The target is prephenate dehydrogenase: MQAIIEKLNENLKVVYRQALDADKKLDELQQQGHGKFASLFTKDAGFGFEAKRFKPYVLDVAADVDALSKSEQLDEEQLKKTVFKLQQLLQLLATFK

The starting nanobody, numbered sequentially along its chain, is: QVQLVEYGGGSVQAGGYLRLSCVASGSISSIRAMGWYRQAPGKERELVASIAGSAIIEYADSVKGRFTISRDNAKNTVYLQMNSLKPEDTAVYYCAARGPGGSSFGYWGQGTQVTVSS

Predicted complex (target, then binder):
């Protein structure tokens, strides 16, 4: 339990820095008039909202990890959902090289 | 609906310390991040510190090493420990909270005055 939470939190720290950089690039593109942005994910990604920047999604995963850390027993369905959301963030951020 | 109430503001001499607290009530399970902003007279409101979960903490460069943000285990109270205070830290300090999907903090307290005299 504790080792899984620690690994998720380490991944979150990395993802958060990447998200801030990507959001800055998106802000610059919008300021340059390079268009209107679609939401980064649809609702089938499991976030329950749509946003045009990465930060709200990373904070949502952070809340999921925090909720997992409060449980005395591992909630396997919530963990699976949390990992899926984190994997989607990592995949999309990788395209923002 | 989230309500935020700040405590702990006041006056202190330079080099001193204060601890602010912010208590959230209402739909607190919807909170994704909490933080502190400040606004000095004639200036724009600026981020001081924010915390999301246990792993994501930000500080303004001007307060790094002097201020520490933390939260209680119930996650409805956030603290700002302010050490080595300078007159430049004089401002109204606002607690803020962010829900899901928002581009910015959407919930705000009424603010608490911090005054640091030389």
């Amino acid at each position: 339990m504790q080792a899984i939470i620690e690994k998720l939190n380490e991944n979150l720290k990395v993802v958060y820095r990447q998200a801030l950089d990507a959001d800055k690039k998106l802000d610059e593109l919008q300021q340059q008039g390079h268009g209107k942005f679609a939401s980064l994910f649809t609702k089938d990604a499991g976030f329950g909202f749509e946003a045009k920047r990465f930060k709200p999604y990373v904070l949502d995963v952070a809340a999921d990890v925090d909720a997992l850390s409060k449980s005395e027993q591992l909630d396997e369905e919530q963990l699976k959902k949390t990992v899926f959301k984190l994997q989607q963030l990592l995949q999309l951020l990788a395209t923002f090289k | 609906q989230v309500q935020l109430v700040e405590y702990g503001g006041g006056s202190v001499q330079a080099g001193g310390y204060l601890r602010l607290s912010c208590v959230a009530s209402g739909s607190i399970s919807s909170i994704r991040a909490m933080g502190w902003y400040r606004q000095a007279p004639g200036k724009e409101r600026e981020l001081v510190a924010s915390i999301a979960g246990s792993a994501i903490i930000e500080y303004a460069d001007s307060v790094k090493g002097r201020f520490t943000i933390s939260r209680d285990n119930a996650k409805n109270t956030v603290y700002l420990q302010m050490n080595s205070l300078k007159p430049e830290d004089t401002a109204v300090y606002y607690c803020a909270a962010r829900g899901p999907g928002g581009s910015s903090f959407g919930y705000w307290g009424q603010g608490t005055q911090v005054t640091v005299s030389s």

Every structure and binding effect described here is a computational prediction, with nothing measured.

## Variant 1

The starting design is the first template, meaning the best design so far. In its CDR2, Ser54 hydrogen-bonds to target Asn9, and Ala55 rests against target Asn9 and Lys13. How does p.Ser54Gly/p.Ala55Gly affect binding?

Result: Unfavourably; predicted binding suffers. The Gly54 backbone bonds to target Asp66 instead, Gly55 only grazes target Lys13, and binder Ile56 loses target Leu59. Adjacent glycines probably remove packing surface and loosen the loop.

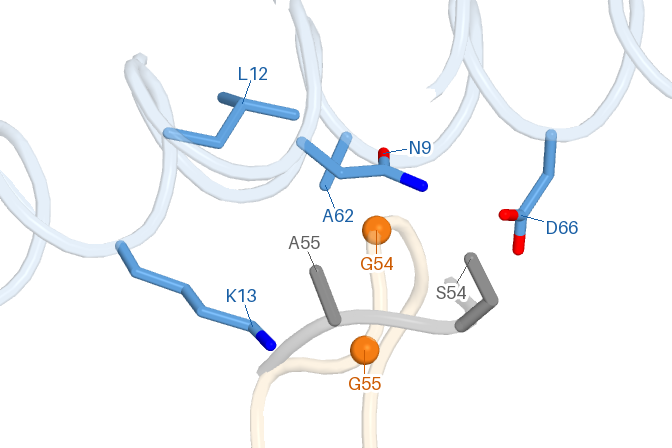
p.Ser54Gly/p.Ala55Gly near target Asn9, Lys13 and Asp66, with old side chains gray, new ones orange and target residues blue. These views use one predicted model apiece and draw its polar contacts as dashes; the discussion ignores those that don't recur across predictions.

## Variant 2

Binder Arg32, in CDR1, lies against target Leu59 and forms a salt bridge with Asp60. Ala55 meets target Asn9 and Lys13, while Gly101, in CDR3, brushes target Phe49, Ala51 and Pro56. True or false: p.Arg32Lys/p.Ala55Gln/p.Gly101Gln binds less tightly than the template.

Result: True, predicted binding is far weaker. The model finds no reliable placement, so contacts cannot identify the cause.

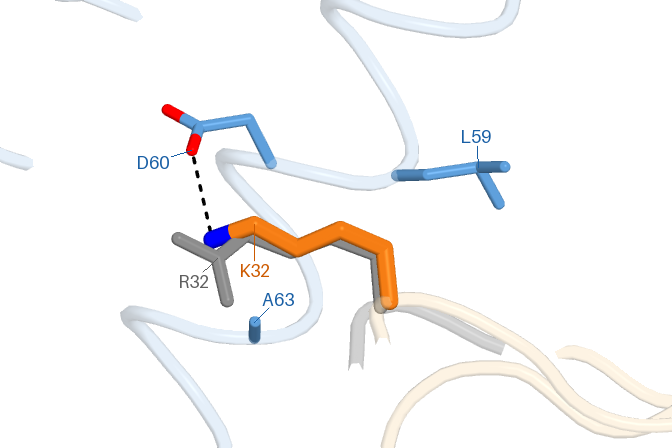
p.Arg32Lys beside target Leu59, Asp60 and Ala63.

## Variant 3

In CDR2, Gly53 skims target Ala62 and Asp66, while Glu58 packs against and hydrogen-bonds to target Tyr16 and pairs with Lys55. Gly101 lies near target Phe49. Should p.Gly53Trp/p.Glu58Asp/p.Gly101Ser bind worse than the template?

Result: Yes, far worse in the prediction, with no dependable bound structure. Tryptophan may need too much room, and aspartate may lack glutamate's reach.

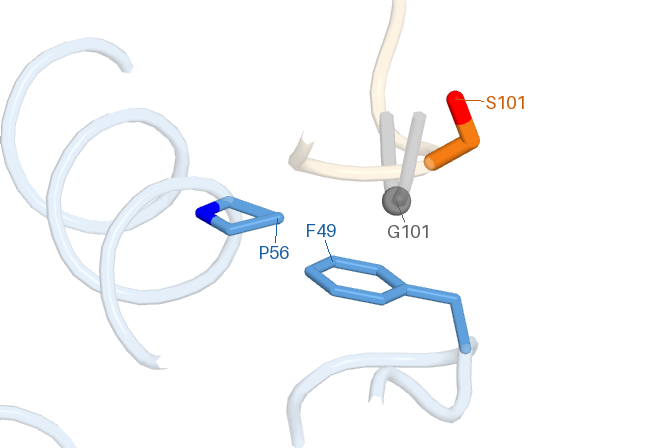
p.Gly101Ser near target Phe49 and Pro56, laid onto the template's pose.

## Variant 4

Binder Ala55 touches target Asn9 and Lys13, and CDR3's Pro100 leans on target Phe49. Which binds more tightly, p.Ala55Val/p.Pro100Lys or the template?

Result: The variant is predicted to, and becomes the template. Both new residues keep the same partners. Valine may fill its space better, but the contacts do not clearly explain the gain.

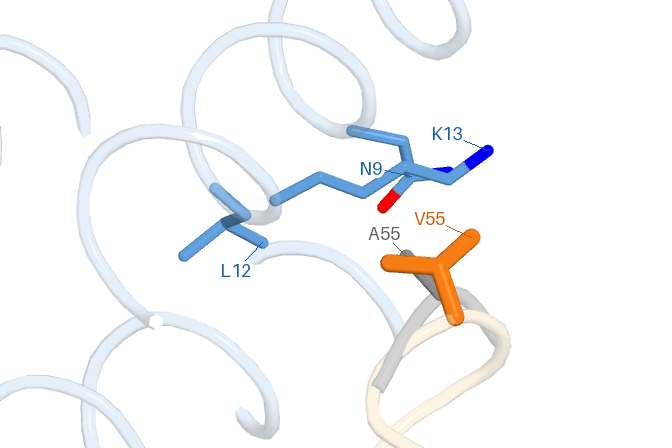
p.Ala55Val beside target Asn9, Leu12 and Lys13.

## Variant 5

Binder Arg32 now touches target Ala63 as well as Leu59 and Asp60. CDR3's Arg98 lies against target Leu59 and the like-charged Lys55, and Gly101 skirts target Phe49 and Pro56. What does p.Arg32Val/p.Arg98Tyr/p.Gly101Ile do to affinity?

Result: It sharply reduces predicted affinity. Val32 keeps the packing but loses the salt bridge, Tyr98 meets target Pro56 and Leu59, and Ile101 finds no stable partner. The lost charge pair and lost glycine flexibility are both plausible causes.

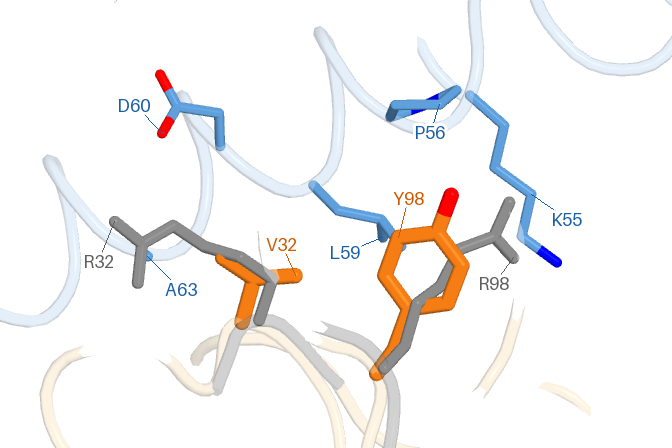
p.Arg32Val/p.Arg98Tyr near target Lys55, Pro56, Leu59 and Asp60.

## Variant 6

Binder Val55 sits against target Asn9 and Lys13, Lys100 against Phe49, and Gly102 lightly against Pro56. Weaker or stronger: the binder with p.Val55Ala/p.Lys100Ala/p.Gly102Ala?

Result: Neither; predicted binding is about the same, and the template stays. The alanines keep those contacts, although binder Arg32 loses target Ala63. Neither Val55 nor Lys100 seems indispensable.

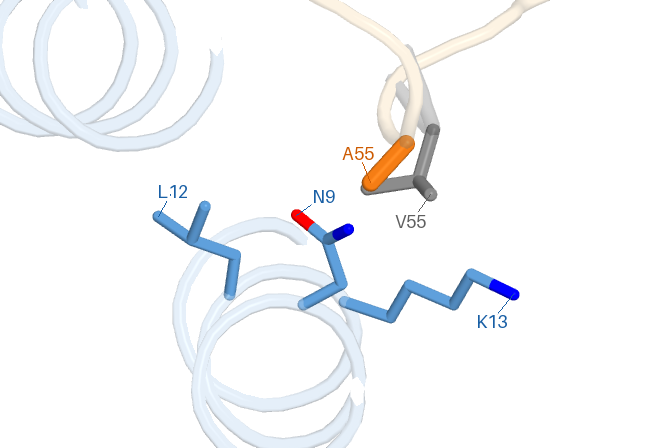
p.Val55Ala beside target Asn9, Leu12 and Lys13.

## Variant 7

Binder Arg32 pairs with target Asp60, and CDR2's Ile56 nestles against target Tyr16 and Leu59. What is the effect of p.Arg32Thr/p.Ile56Trp?

Result: Very unfavourable in the model, which yields no convincing complex. Threonine cannot form the salt bridge, and tryptophan may be too bulky between the target's helices.

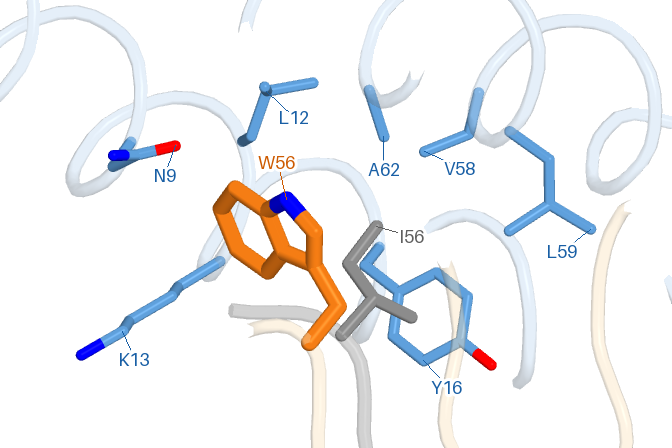
p.Ile56Trp among target Leu12, Tyr16, Leu59 and Ala62.

## Variant 8

Binder Ala33, in CDR1, and Ala52, in CDR2, both graze target Leu59, while Glu58 packs and hydrogen-bonds with target Tyr16. True or false: p.Ala33His/p.Ala52Ile/p.Glu58Leu binds less tightly than the template.

Result: True, it is predicted to bind far less tightly, and its placement is uncertain. Enlarging both alanines may crowd target Leu59, and leucine cannot supply the hydrogen bond.

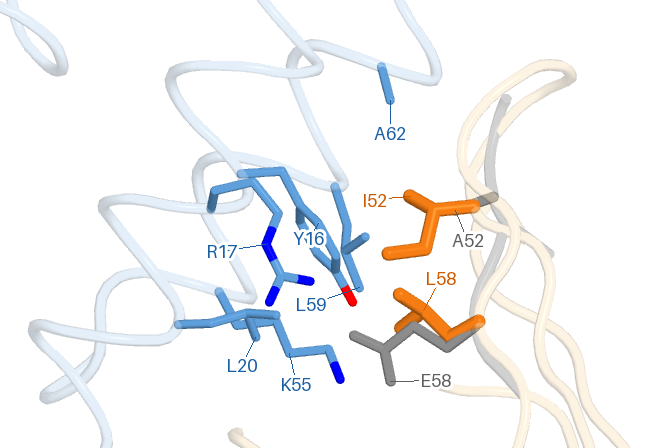
p.Ala52Ile/p.Glu58Leu near target Tyr16, Lys55 and Leu59, laid onto the template's pose.

## Variant 9

Binder Gly53 lies near target Ala62 and Asp66, Ile56 against Tyr16 and Leu59, and Gly101 near Phe49 and Pro56. Should we expect p.Gly53Ile/p.Ile56Val/p.Gly101Asp to bind worse?

Result: Yes, computed binding is much worse, and no trustworthy arrangement emerges. The glycines may allow close approaches or backbone turns that larger residues prevent.

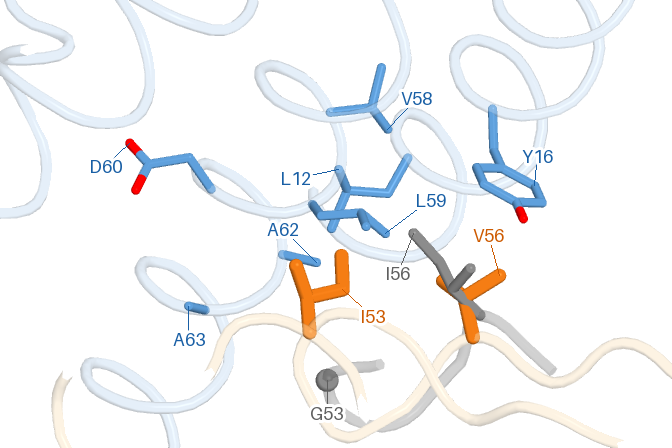
p.Gly53Ile/p.Ile56Val near target Tyr16, Leu59 and Ala62, laid onto the template's pose.

## Variant 10

Binder Arg32 contacts target Leu59, Ala63 and Asp60, and Val55 contacts target Asn9 and Lys13. Which holds the target more tightly, p.Arg32Val/p.Val55Glu or the template?

Result: The template, by prediction. Glu55 gains a salt bridge to target Lys13, and binder Lys75 and Lys100 pair with target Asp66 and Asp60 respectively. However, the Arg32 bridge disappears, binder Ser54 loses target Asn9, and binder Ile56 loses target Leu59. The new charge pairs apparently fail to compensate.

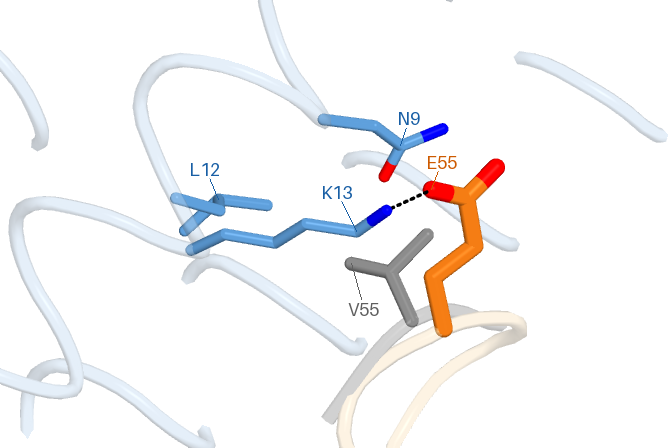
p.Val55Glu beside target Asn9, Leu12 and Lys13.

## Variant 11

Binder Ala33 scarcely reaches target Leu59, Ile56 rests on Tyr16 and Leu59, and Gly102 brushes Pro56. How does p.Ala33Met/p.Ile56Leu/p.Gly102Glu change affinity?

Result: It raises predicted affinity, making this the template. Met33 packs against target Lys55 and Leu59, Leu56 meets target Leu12, Lys13, Tyr16 and Ala62, and Glu102 stays peripheral. Binder Glu58 trades its hydrogen bond to target Tyr16 for a salt bridge with Arg17, and binder Ser54 loses its bond to target Asn9. Broader nonpolar packing probably outweighs those losses, though no replacement is tested alone.

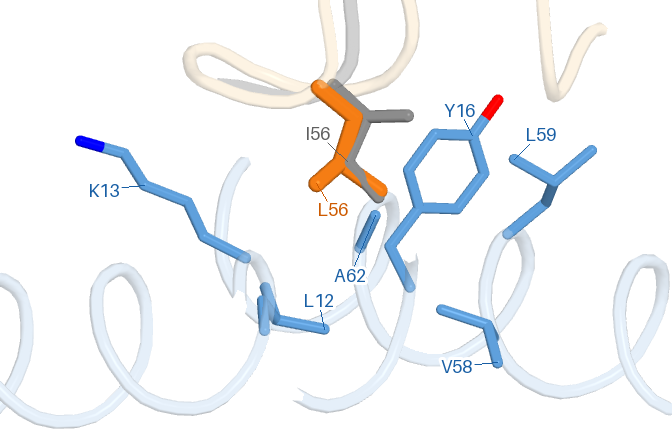
p.Ile56Leu among target Leu12, Lys13, Tyr16 and Ala62.

## Variant 12

Binder Met33 covers target Lys55 and Leu59, Ser54 skims Asn9 and Asp66, and Gly101 skims Phe49 and Pro56. Is p.Met33Leu/p.Ser54Asp/p.Gly101Ser weaker or stronger?

Result: Much weaker, as modelled. Leu33 keeps only target Leu59, Asp54 approaches the like-charged target Asp66, and Ser101 makes no lasting contact. Binder Glu58 shifts from target Arg17 to Lys55 and Leu20, while binder Leu56 and Arg98 lose some packing. Repulsion and poorer fit may both contribute.

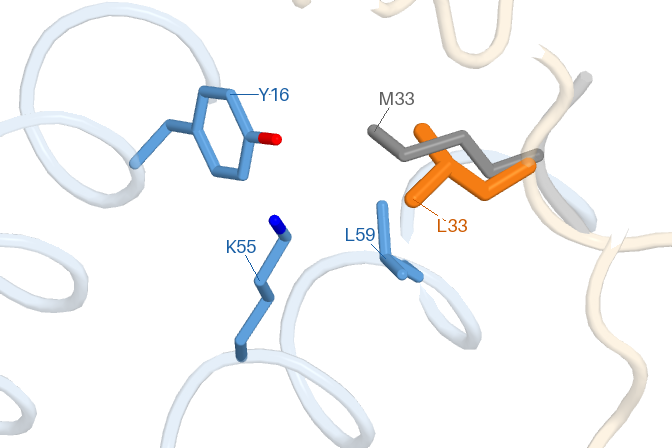
p.Met33Leu beside target Tyr16, Lys55 and Leu59.

## Variant 13

Binder Ala52 grazes target Leu59, Val55 meets Asn9 and Lys13, and Gly101 lies close to Phe49 and Pro56. How would you characterise p.Ala52Asp/p.Val55Met/p.Gly101Tyr?

Result: Strongly unfavourable for predicted binding, with no credible docking. A charge beside nonpolar target Leu59 could be costly, as could the added bulk.

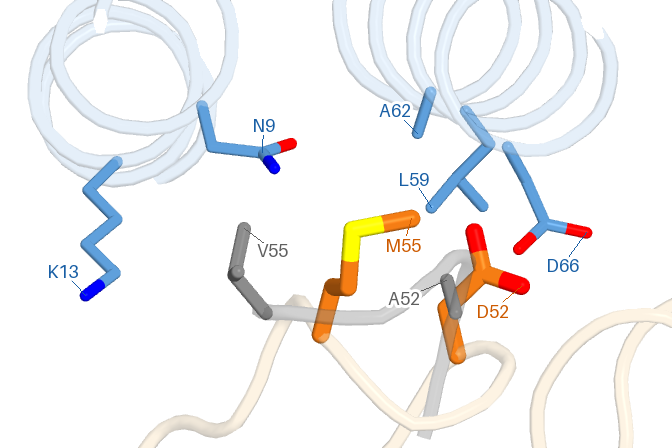
p.Ala52Asp/p.Val55Met near target Asn9, Lys13 and Leu59.

## Variant 14

Binder Arg98 presses against target Leu59 and the positively charged Lys55, while CDR3's Ser103 has no steady partner. True or false: p.Arg98Ile/p.Ser103Asp binds less tightly than the template.

Result: False; it is predicted to bind more tightly and becomes the template. Ile98 keeps target Leu59, Asp103 packs against target Arg53 and Pro56, and binder Met33 gains target Tyr16. Relief of repulsion and added contact may both help. Removing the arginine is no guarantee, since the variant carrying Tyr98 fares badly.

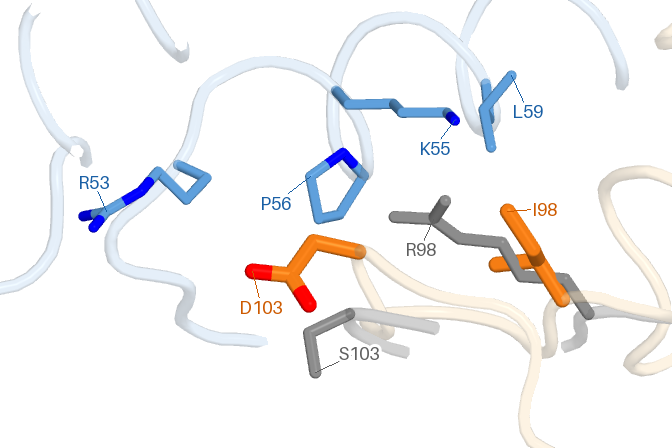
p.Arg98Ile/p.Ser103Asp near target Arg53, Lys55, Pro56 and Leu59.

## Variant 15

Binder Gly53 just reaches target Ala62 and Asp66, and Leu56 lies against target Leu12, Lys13 and Tyr16. Should p.Gly53Arg/p.Leu56Arg bind worse than the template?

Result: Yes, the prediction is far worse and gives no secure placement. Long, charged side chains probably suit neither the glycine's space nor the leucine's largely nonpolar patch.

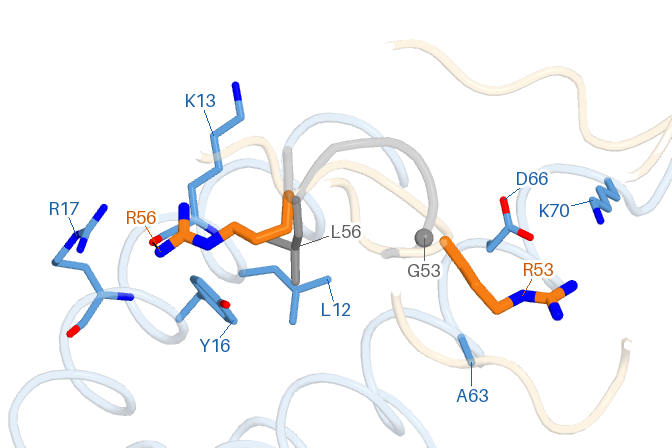
p.Gly53Arg/p.Leu56Arg near target Leu12, Lys13, Tyr16 and Asp66.

## Variant 16

Neither Ile28, in CDR1, nor Gly99, in CDR3, consistently touches the target. Which binds more tightly, p.Ile28Thr/p.Gly99Ala or the template?

Result: Neither; they look equivalent in the prediction, so the template stays. The new residues also remain clear of the target, which probably explains the tie.

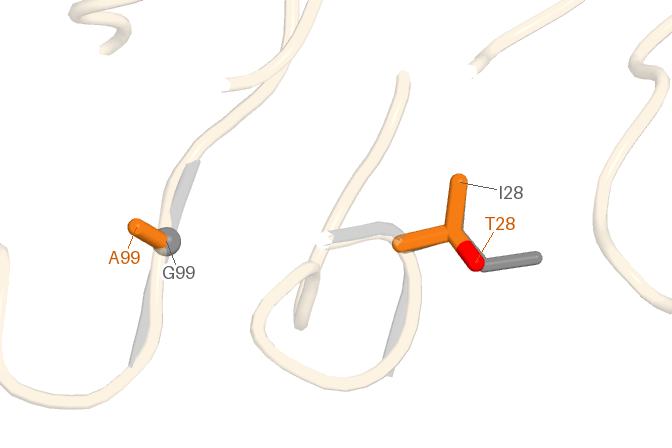
p.Ile28Thr/p.Gly99Ala, with no target residue close enough to draw.

## What the target wants

The best design is variant 14, which also carries the replacements from variants 4 and 11. It is predicted to bind far better than the start, with a confidently modelled interface: QVQLVEYGGGSVQAGGYLRLSCVASGSISSIRMMGWYRQAPGKERELVASIAGSVLIEYADSVKGRFTISRDNAKNTVYLQMNSLKPEDTAVYYCAAIGKGEDSFGYWGQGTQVTVSS

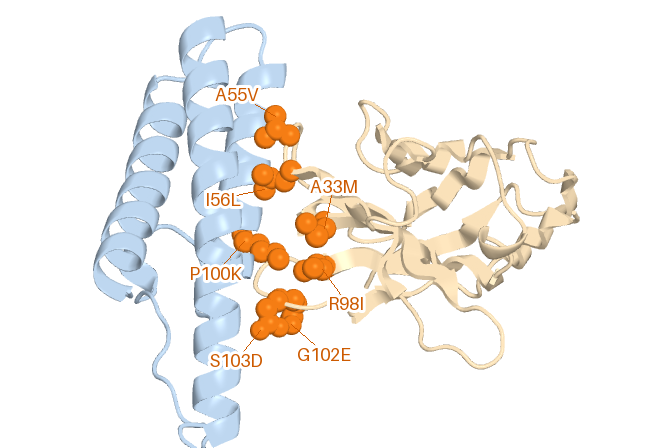
The final complex, with the target pale blue, the binder pale orange and side chains that differ from the start as orange spheres.

The predictions favour nonpolar side chains of moderate size across the target's helices. Binder Met33 and Ile98 cover target Leu59, while binder Val55 and Leu56 together cover target Asn9, Leu12, Lys13 and Tyr16. Binder Glu58 also rests on that tyrosine.

Around this patch, they favour complementary charges: binder Arg32 for target Asp60, and framework Arg71 and Lys75 for target Asp66. CDR3 reaches the target's loop through Lys100 on Phe49 and Asp103 on Arg53, although position 100 appears tolerant.

The predictions argue for keeping binder Arg32, Ala52, Gly53, Glu58 and Gly101. Every variant replacing one of them fares worse, though always alongside other replacements, so individual blame is uncertain. With the same caveat, they discourage tryptophan or arginine at binder position 56, long side chains at 55, and like charges facing target Lys55 or Asp66.